# A Minibinder Against a Paenibacillus Carbohydrate-Binding Protein

The target is a carbohydrate-binding protein from Paenibacillus, and the chain shown may be a single domain of it. The site is formed mainly by β-strands, including the one that ends the chain, together with nearby loops. The binder has 69 residues.

Target sequence: MTLSGTYAGKITSPFNGVALYANNDAASFNQYYAFGTHNFSVRGASNNSSTARVDLLIGGVNAGSFYFTGTTPTVQTLTNVAHATGNQEVKLVVTTDNGSWDAYVDYIEWSQ

Starting binder: MITQRFDFGTRRLTIDILRADYPTREALMGEVRRQEREAPINMTPERVVLARDEAGRPVVRLVFLLKPQ

Backbone model:
């Protein structure tokens, strides 16, 4: 796992995870995919009452976005996401700083 | 059904193999061995346990720790 961006860091509240604040803060890891379509779920939260957007990039290609409103953690799901197979970087990134920036991310999960 | 989760806080990958999808113990253990063989080289095996998913369904759960950089 790699944390990138100026303010990306580990957190222990609201859960044990990472914070992605702005300016392309990201958390990433490498994953092998034998199949090119999965459902993806992310558990996360905003750090405020506004909505944070977290983009999913697989192999550098935007596969969709997760939206977290308010500070109560939720699980958000993208269904039937097509993506490249083989060894791919899986990256969650915050690219928009609109006052609803700070996203907290617990885990990412995929199934087919 | 196989569900995989990467936990950013613990740096663990979990692989849940839904027991209901495997009609024999042999088939289930074959899938467990396959997942162990195909595990990424940057992951360290930690444990294999019988567990239940969030819906309460029995799974075999493989847990791996991402190696330090």
């Amino acid at each position: 796992m790699t944390l990138s961006g100026t303010y990306a860091g580990k957190i222990t509240s609201p859960f044990n995870g990472v914070a992605l604040y702005a300016n392309n803060d990201a958390a990433s890891f490498n994953q092998y995919y034998a199949f090119g379509t999965h459902n993806f779920s992310v558990r996360g939260a905003s750090n405020n009452s506004s909505t944070a957007r977290v983009d999913l990039l697989i192999g550098g290609v935007n596969a969709g976005s997760f939206y977290f409103t308010g500070t109560t953690p939720t699980v958000q799901t993208l269904t039937n996401v097509a993506h490249a197979t083989g060894n791919q970087e899986v990256k969650l990134v915050v690219t928009t700083d609109n006052g609803s920036w700070d996203a907290y991310v617990d885990y990412i999960e995929w199934s087919q | 059904m196989i569900t995989q989760r990467f936990d950013f806080g613990t740096r663990r990958l979990t692989i849940d193999i839904l027991r209901a999808d495997y009609p024999t113990r042999e088939a289930l253990m074959g899938e467990v061995r396959r997942q162990e063989r195909e595990a990424p080289i940057n992951m360290t095996p930690e444990r294999v346990v019988l567990a239940r998913d969030e819906a309460g369904r029995p799974v075999v759960r493989l847990v791996f720790l991402l190696k330090p950089q």

The binder's first strand pairs with the target's last, through backbone hydrogen bonds from binder Gln4, Phe6 and Phe8 to target Trp110, Ile108 and Asp106, respectively. Each variant is made from the working design, the best so far, and compared with it. Every structure and binding effect described here is computed rather than measured.

## Phenylalanine in place of Ile2

The predicted effect of phenylalanine in place of Ile2 is detrimental. Near the start of the binder's first strand, both side chains only graze target Trp110, Ser111 and Gln112. The ring gains nothing, though the contacts do not explain why it does worse. Ile2 stays.

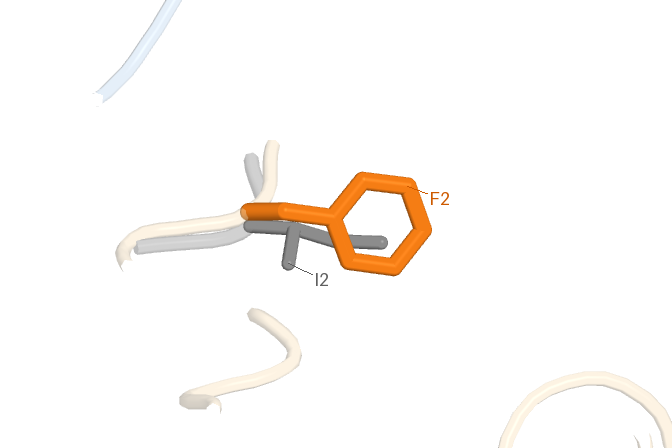
Phenylalanine in place of Ile2, with no target residue near enough to draw; close-ups show old side chains in gray, new ones in orange and target residues in blue. Here and below, any dashes link polar atoms that lie close in one sampled model; the text goes by what most predictions agree on, which may be fewer bonds.

## Phenylalanine in place of Met43

Provided phenylalanine replaces Met43, the binder's hold is predicted to tighten. Methionine, in the third strand, has no steady contact with the target, whereas the ring brushes target Asn30 and Gln31. Binder Asn42 also gains a hydrogen bond to the backbone of Asn30, and binder Phe8 now packs against target Asp106. The stiffer side chain may help indirectly by positioning its neighbor. This variant becomes the working design.

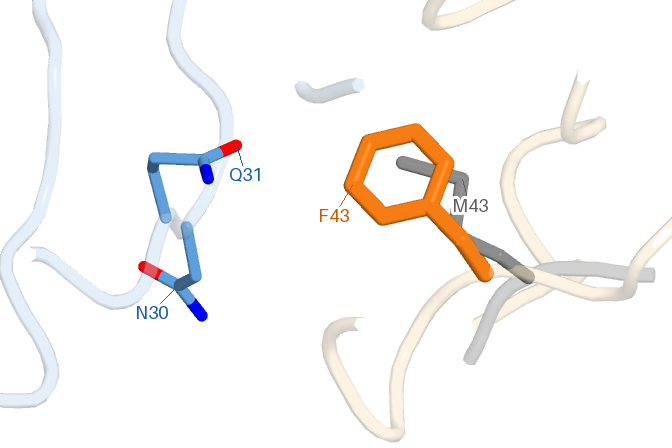
Phenylalanine in place of Met43, with target Asn30 and Gln31.

## Valine in place of Leu13

Valine in place of Leu13 is expected to come out behind the working design. Leucine reaches from the binder's second strand to target Trp110. The shorter valine loses that contact, and the hydrogen bond from binder Asn42 disappears too. Reduced nonpolar cover for the tryptophan is a plausible cause, and leucine is retained.

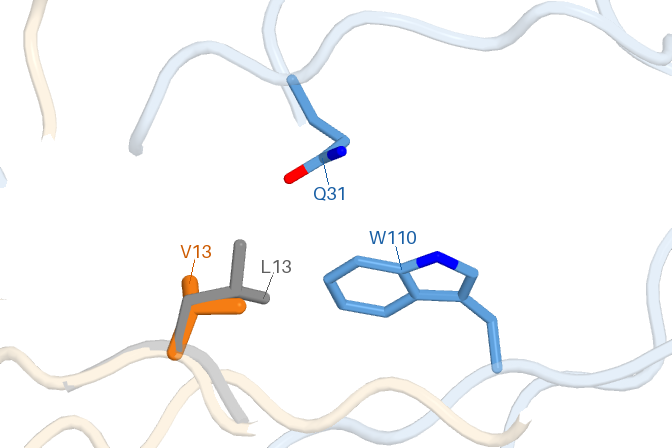
Valine in place of Leu13, with target Gln31 and Trp110.

## Phenylalanine in place of Leu66

The computed effect of phenylalanine in place of Leu66 is strongly detrimental. Both residues, in the binder's fourth strand, pack against target Met1, and binder Gln4 even gains a hydrogen bond to target Gln31. These contacts do not account for the loss, although a rigid ring may be hard to accommodate here. The change is dropped.

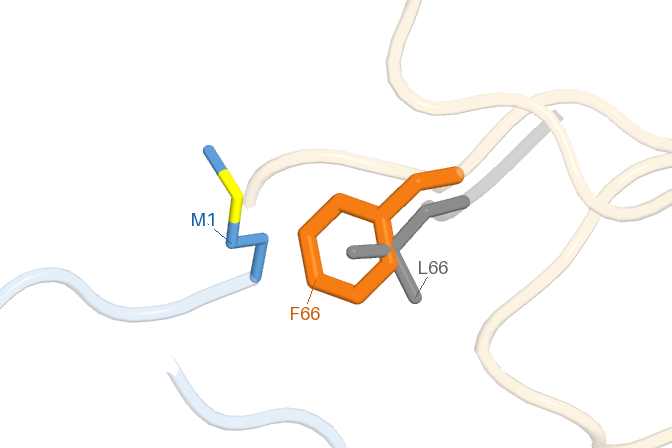
Phenylalanine in place of Leu66, with target Met1.

## Valine in place of Phe6

With valine in place of Phe6, the modelled hold loosens. In the binder's pairing strand, phenylalanine lies against target Met1, Phe29 and Trp110. Valine keeps the aromatic partners and the backbone bond to target Ile108 but no longer reaches Met1. That gap may matter in this setting, as may valine's branched shape. Phe6 remains.

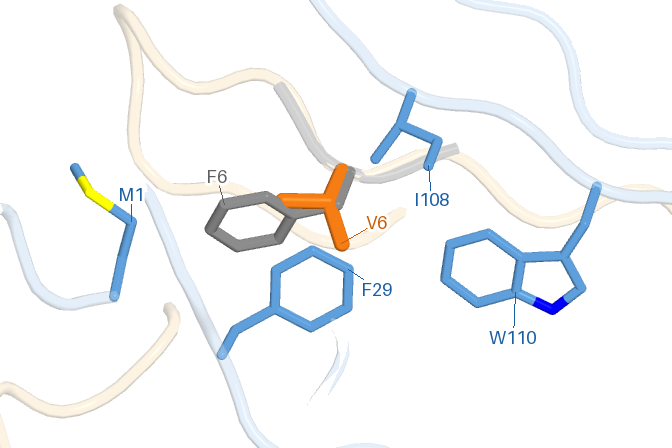
Valine in place of Phe6, with target Met1, Phe29, Ile108 and Trp110.

## Tryptophan in place of Phe43

Tryptophan in place of Phe43 is predicted to fall behind the working design. The binder's light contact shifts from target Asn30 and Gln31 to Phe29 and Asn30, and binder Asn42 loses its hydrogen bond. Since phenylalanine outperforms both methionine and tryptophan, fit probably counts for more than bulk. Phe43 is kept.

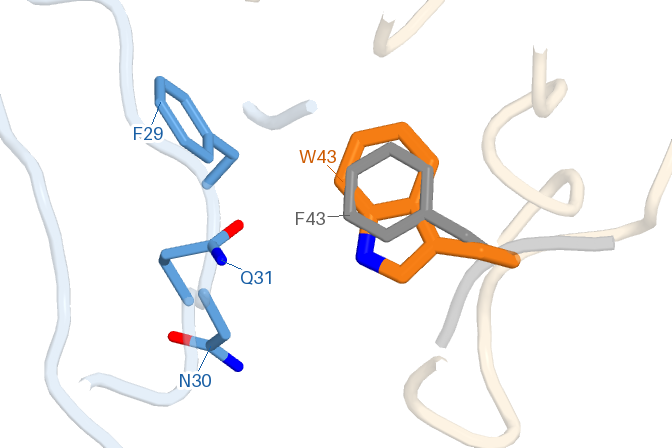
Tryptophan in place of Phe43, with target Phe29, Asn30 and Gln31.

## Asparagine in place of Gln69

The predicted effect of asparagine in place of Gln69 is neutral. Glutamine, the binder's last residue, hydrogen-bonds to target Thr2, while the shorter amide merely skims Met1 and Thr2. A bond at an exposed chain end competes with water and may be worth little. The working design is unchanged.

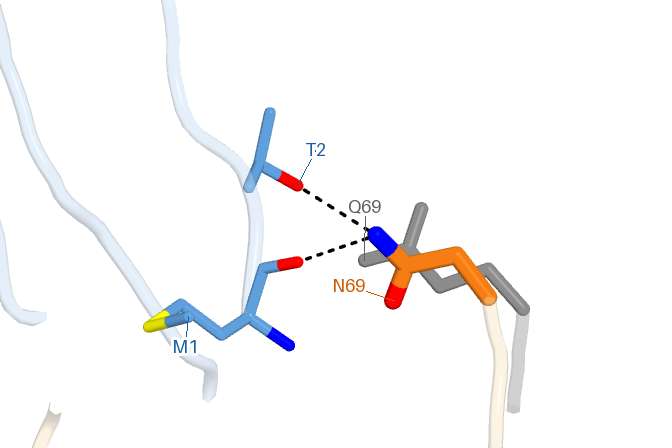
Asparagine in place of Gln69, with target Met1 and Thr2.

## Tyrosine in place of Arg5

If tyrosine replaces Arg5, the binder's hold is expected to loosen sharply. From the pairing strand, arginine lies along target Tyr107 and Glu109 and forms a salt bridge with the glutamate. Tyrosine retains only packing against Glu109. Losing both the charge pairing and the Tyr107 contact is the likely cause, and arginine stays.

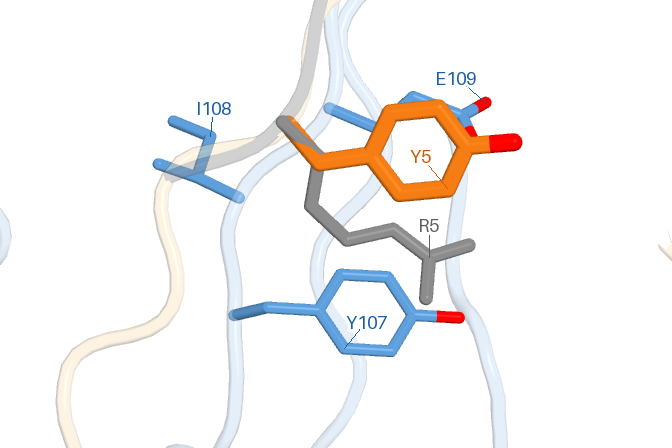
Tyrosine in place of Arg5, with target Tyr107, Ile108 and Glu109.

## Histidine in place of Phe6 and methionine in place of Phe8

A variant with histidine in place of Phe6 and methionine in place of Phe8 is predicted to finish far behind the working design. Histidine preserves the contacts of position 6, though it is more polar. In the loop just beyond, binder Phe8 occupies a largely hydrophobic pocket. Methionine keeps target Met1, Val18, Val105 and Asp106 but loses Ala27, Phe29, Leu92, Tyr107 and Ile108.

Binder Arg11 and Leu66 also leave target Met1, and the Asn42 hydrogen bond goes. The poorly filled pocket is the natural suspect, but the two changes cannot be separated. Neither is adopted.

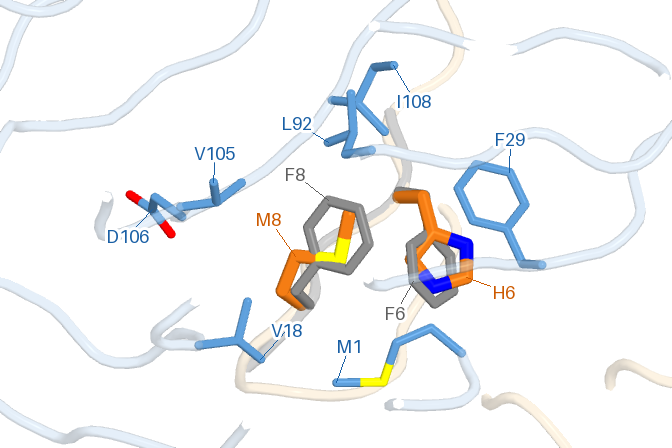
Histidine in place of Phe6 and methionine in place of Phe8, with target Met1, Val18, Phe29, Leu92, Val105, Asp106 and Ile108.

## Proline in place of Arg5

The computed effect of proline in place of Arg5 is severely detrimental. The variant cannot be placed reliably on the target, so its contacts are unknown. Like tyrosine, proline cannot form the salt bridge to target Glu109. It also lacks a backbone amide hydrogen and may distort the pairing strand. Arg5 is retained.

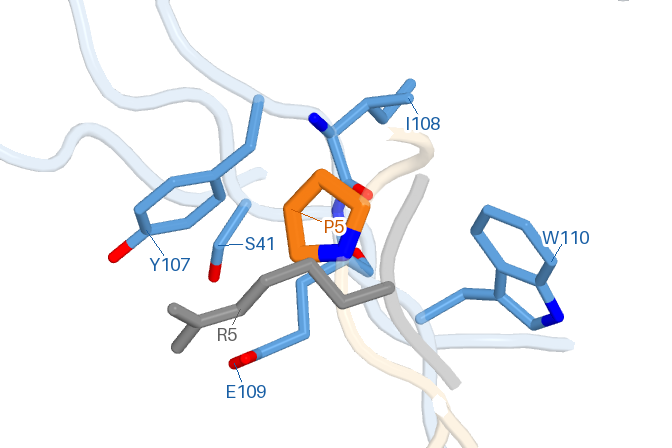
Proline in place of Arg5, laid onto the earlier design's pose, with target Ser41, Tyr107, Ile108, Glu109 and Trp110.

## Phenylalanine in place of Gln4

Provided phenylalanine replaces Gln4, the modelled hold tightens. The new residue keeps the backbone bond and packing with target Trp110 and extends to Gln112. Binder Ile2 gains a backbone hydrogen bond to Gln112, lengthening the strand pairing, although binder Phe6 loses touch with Trp110. An aromatic ring probably suits the tryptophan's flat surface better than a flexible amide does. The change is carried forward.

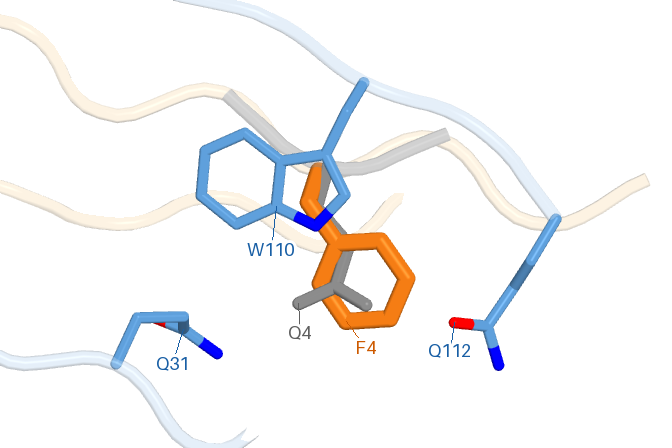
Phenylalanine in place of Gln4, with target Gln31, Trp110 and Gln112.

## Alanine in place of Asp7 and glutamine in place of Ala39

Alanine in place of Asp7, together with glutamine in place of Ala39, is expected to come out ahead of the working design. Binder Asp7 sits close to the like charge of target Asp106, whereas alanine is uncharged and lightly touches Asp106 and Tyr107. In a binder loop, Ala39 has no steady partner, but glutamine hydrogen-bonds to target Gln31. Binder Glu38 and Pro40 settle against target Tyr32, and Pro40 also meets Gln31.

In exchange, the Asn42 hydrogen bond is lost, as is the packing of binder Phe8 on Asp106 and of Leu13 on Trp110. Relief of repulsion, the new loop contacts or both could explain the gain. Both changes enter the working design.

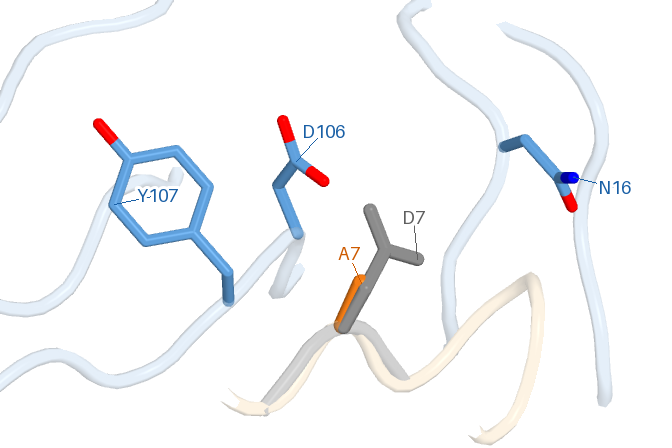
Alanine in place of Asp7, one of the two changes, with target Asn16, Asp106 and Tyr107.

## Serine in place of Ala7

The predicted effect of serine in place of Ala7 is neutral. Both make only glancing contact with target Asp106 and Tyr107, suggesting that either small, uncharged residue suffices here. Alanine stays.

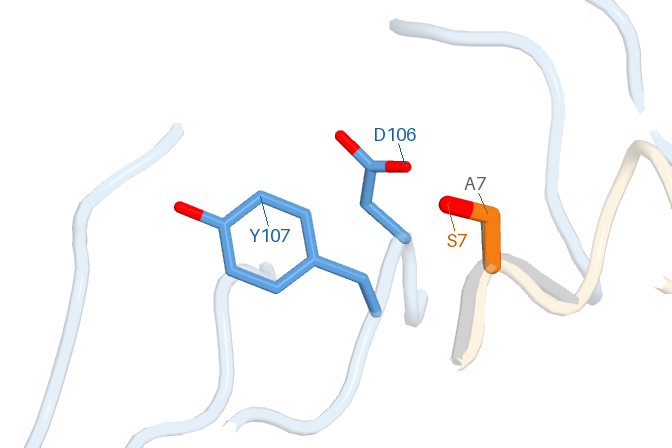
Serine in place of Ala7, with target Asp106 and Tyr107.

## Glutamate in place of Arg19

With glutamate in place of Arg19, the binder's hold is predicted to stay about the same. Neither residue in this binder loop has a steady target contact, which probably explains why charge reversal is tolerated. Binder Pro40 slips off target Tyr32 at no evident cost. Arg19 remains.

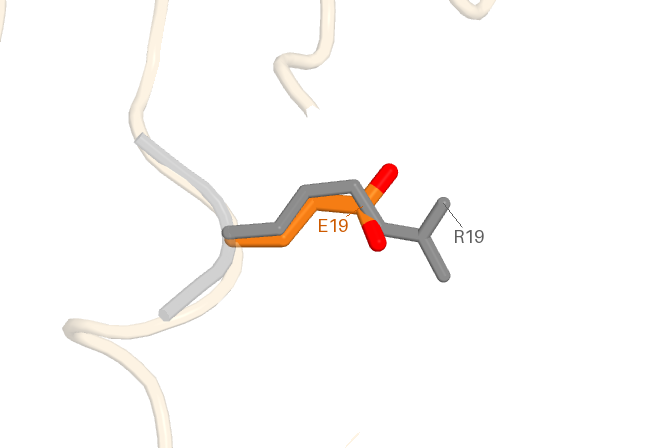
Glutamate in place of Arg19, with no target residue close enough to be shown.

## Glycine in place of Phe6 and lysine in place of Leu66

A variant with glycine in place of Phe6 and lysine in place of Leu66 is expected to come out level with the working design. Glycine keeps the backbone bond to target Ile108 but gives up packing on Met1 and Phe29. Lysine holds leucine's contact with Met1 and also reaches Phe29. Binder Leu13 returns to target Trp110 and Asn42 bonds and packs with target Asn30, while Pro40 leaves Gln31 and Tyr32.

Lysine's long aliphatic stem may cover the surface the ring vacates, which could explain why glycine is tolerated where valine, in an earlier design, is not. Neither change is tested alone, and neither is kept.

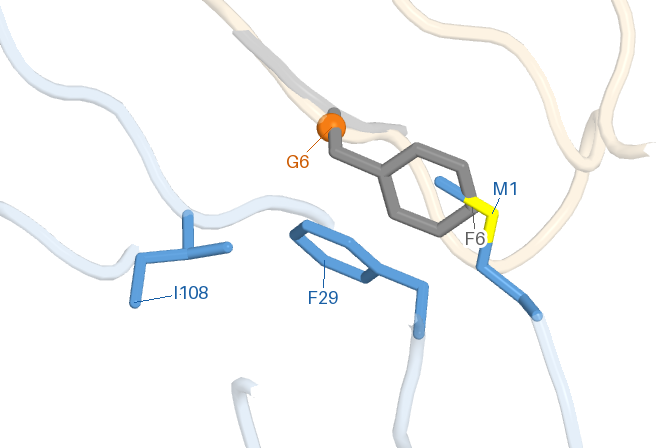
Glycine in place of Phe6, one of the two changes, with target Met1, Phe29 and Ile108.

## Glycine in place of Leu66 and glutamate in place of Gln69

The computed effect of glycine in place of Leu66 with glutamate in place of Gln69 is neutral. Glycine loses the packing on target Met1, and binder Pro40 leaves target Tyr32. Position 69, by now only grazing target Met1 and Thr2, does the same as glutamate. Unless the changes offset each other, the leucine contact appears dispensable. The working design stands.

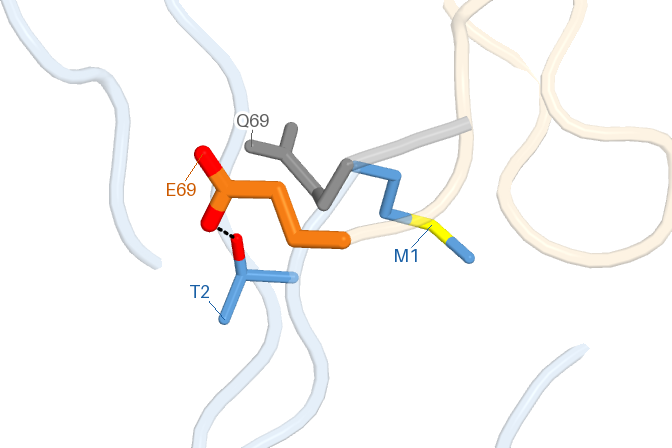
Glutamate in place of Gln69, one of the two changes, with target Met1 and Thr2.

## The resulting design

The best design carries phenylalanine in place of both Gln4 and Met43, alanine in place of Asp7 and glutamine in place of Ala39. It is predicted to bind far better than the starting design, and its interface is modelled with confidence.

Final binder: MITFRFAFGTRRLTIDILRADYPTREALMGEVRRQEREQPINFTPERVVLARDEAGRPVVRLVFLLKPQ

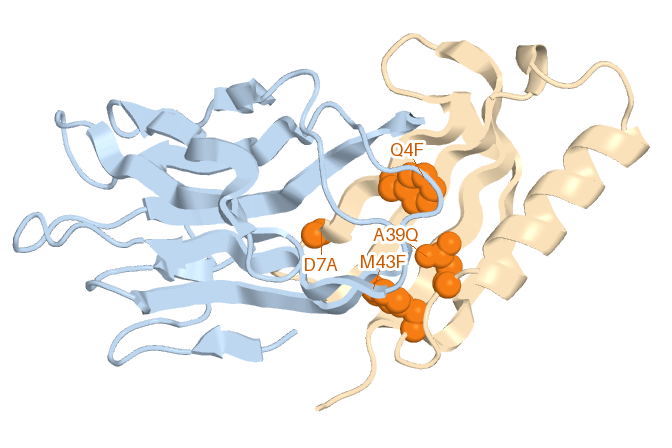
The final complex, with the target in pale blue, the binder in pale orange and side chains that differ from the start as orange spheres.

## What the target wants from a binder

The predictions favor a strand whose backbone pairs with target Asp106, Ile108, Trp110 and Gln112. Along it, they favor phenylalanine at binder position 4 against Trp110, and arginine at 5 against Tyr107 and Glu109. Phenylalanine at 8 fills the hydrophobic pocket, though its contribution is never isolated. Phenylalanine at 6 covers target Met1 and Phe29, a job that lysine at 66 may be able to take over.

A small, uncharged residue at binder position 7 and glutamine at 39 are favored as a pair, the former beside target Asp106 and the latter bonding to Gln31. Leucine at 13 and phenylalanine at 43 are preferred despite having no firm target contact in the final model. Positions 19 and 69 appear tolerant.

The predictions argue most strongly against tyrosine or proline at 5, phenylalanine at 66, and histidine at 6 combined with methionine at 8. They also disfavor phenylalanine at 2, valine at 6 or 13, and tryptophan at 43.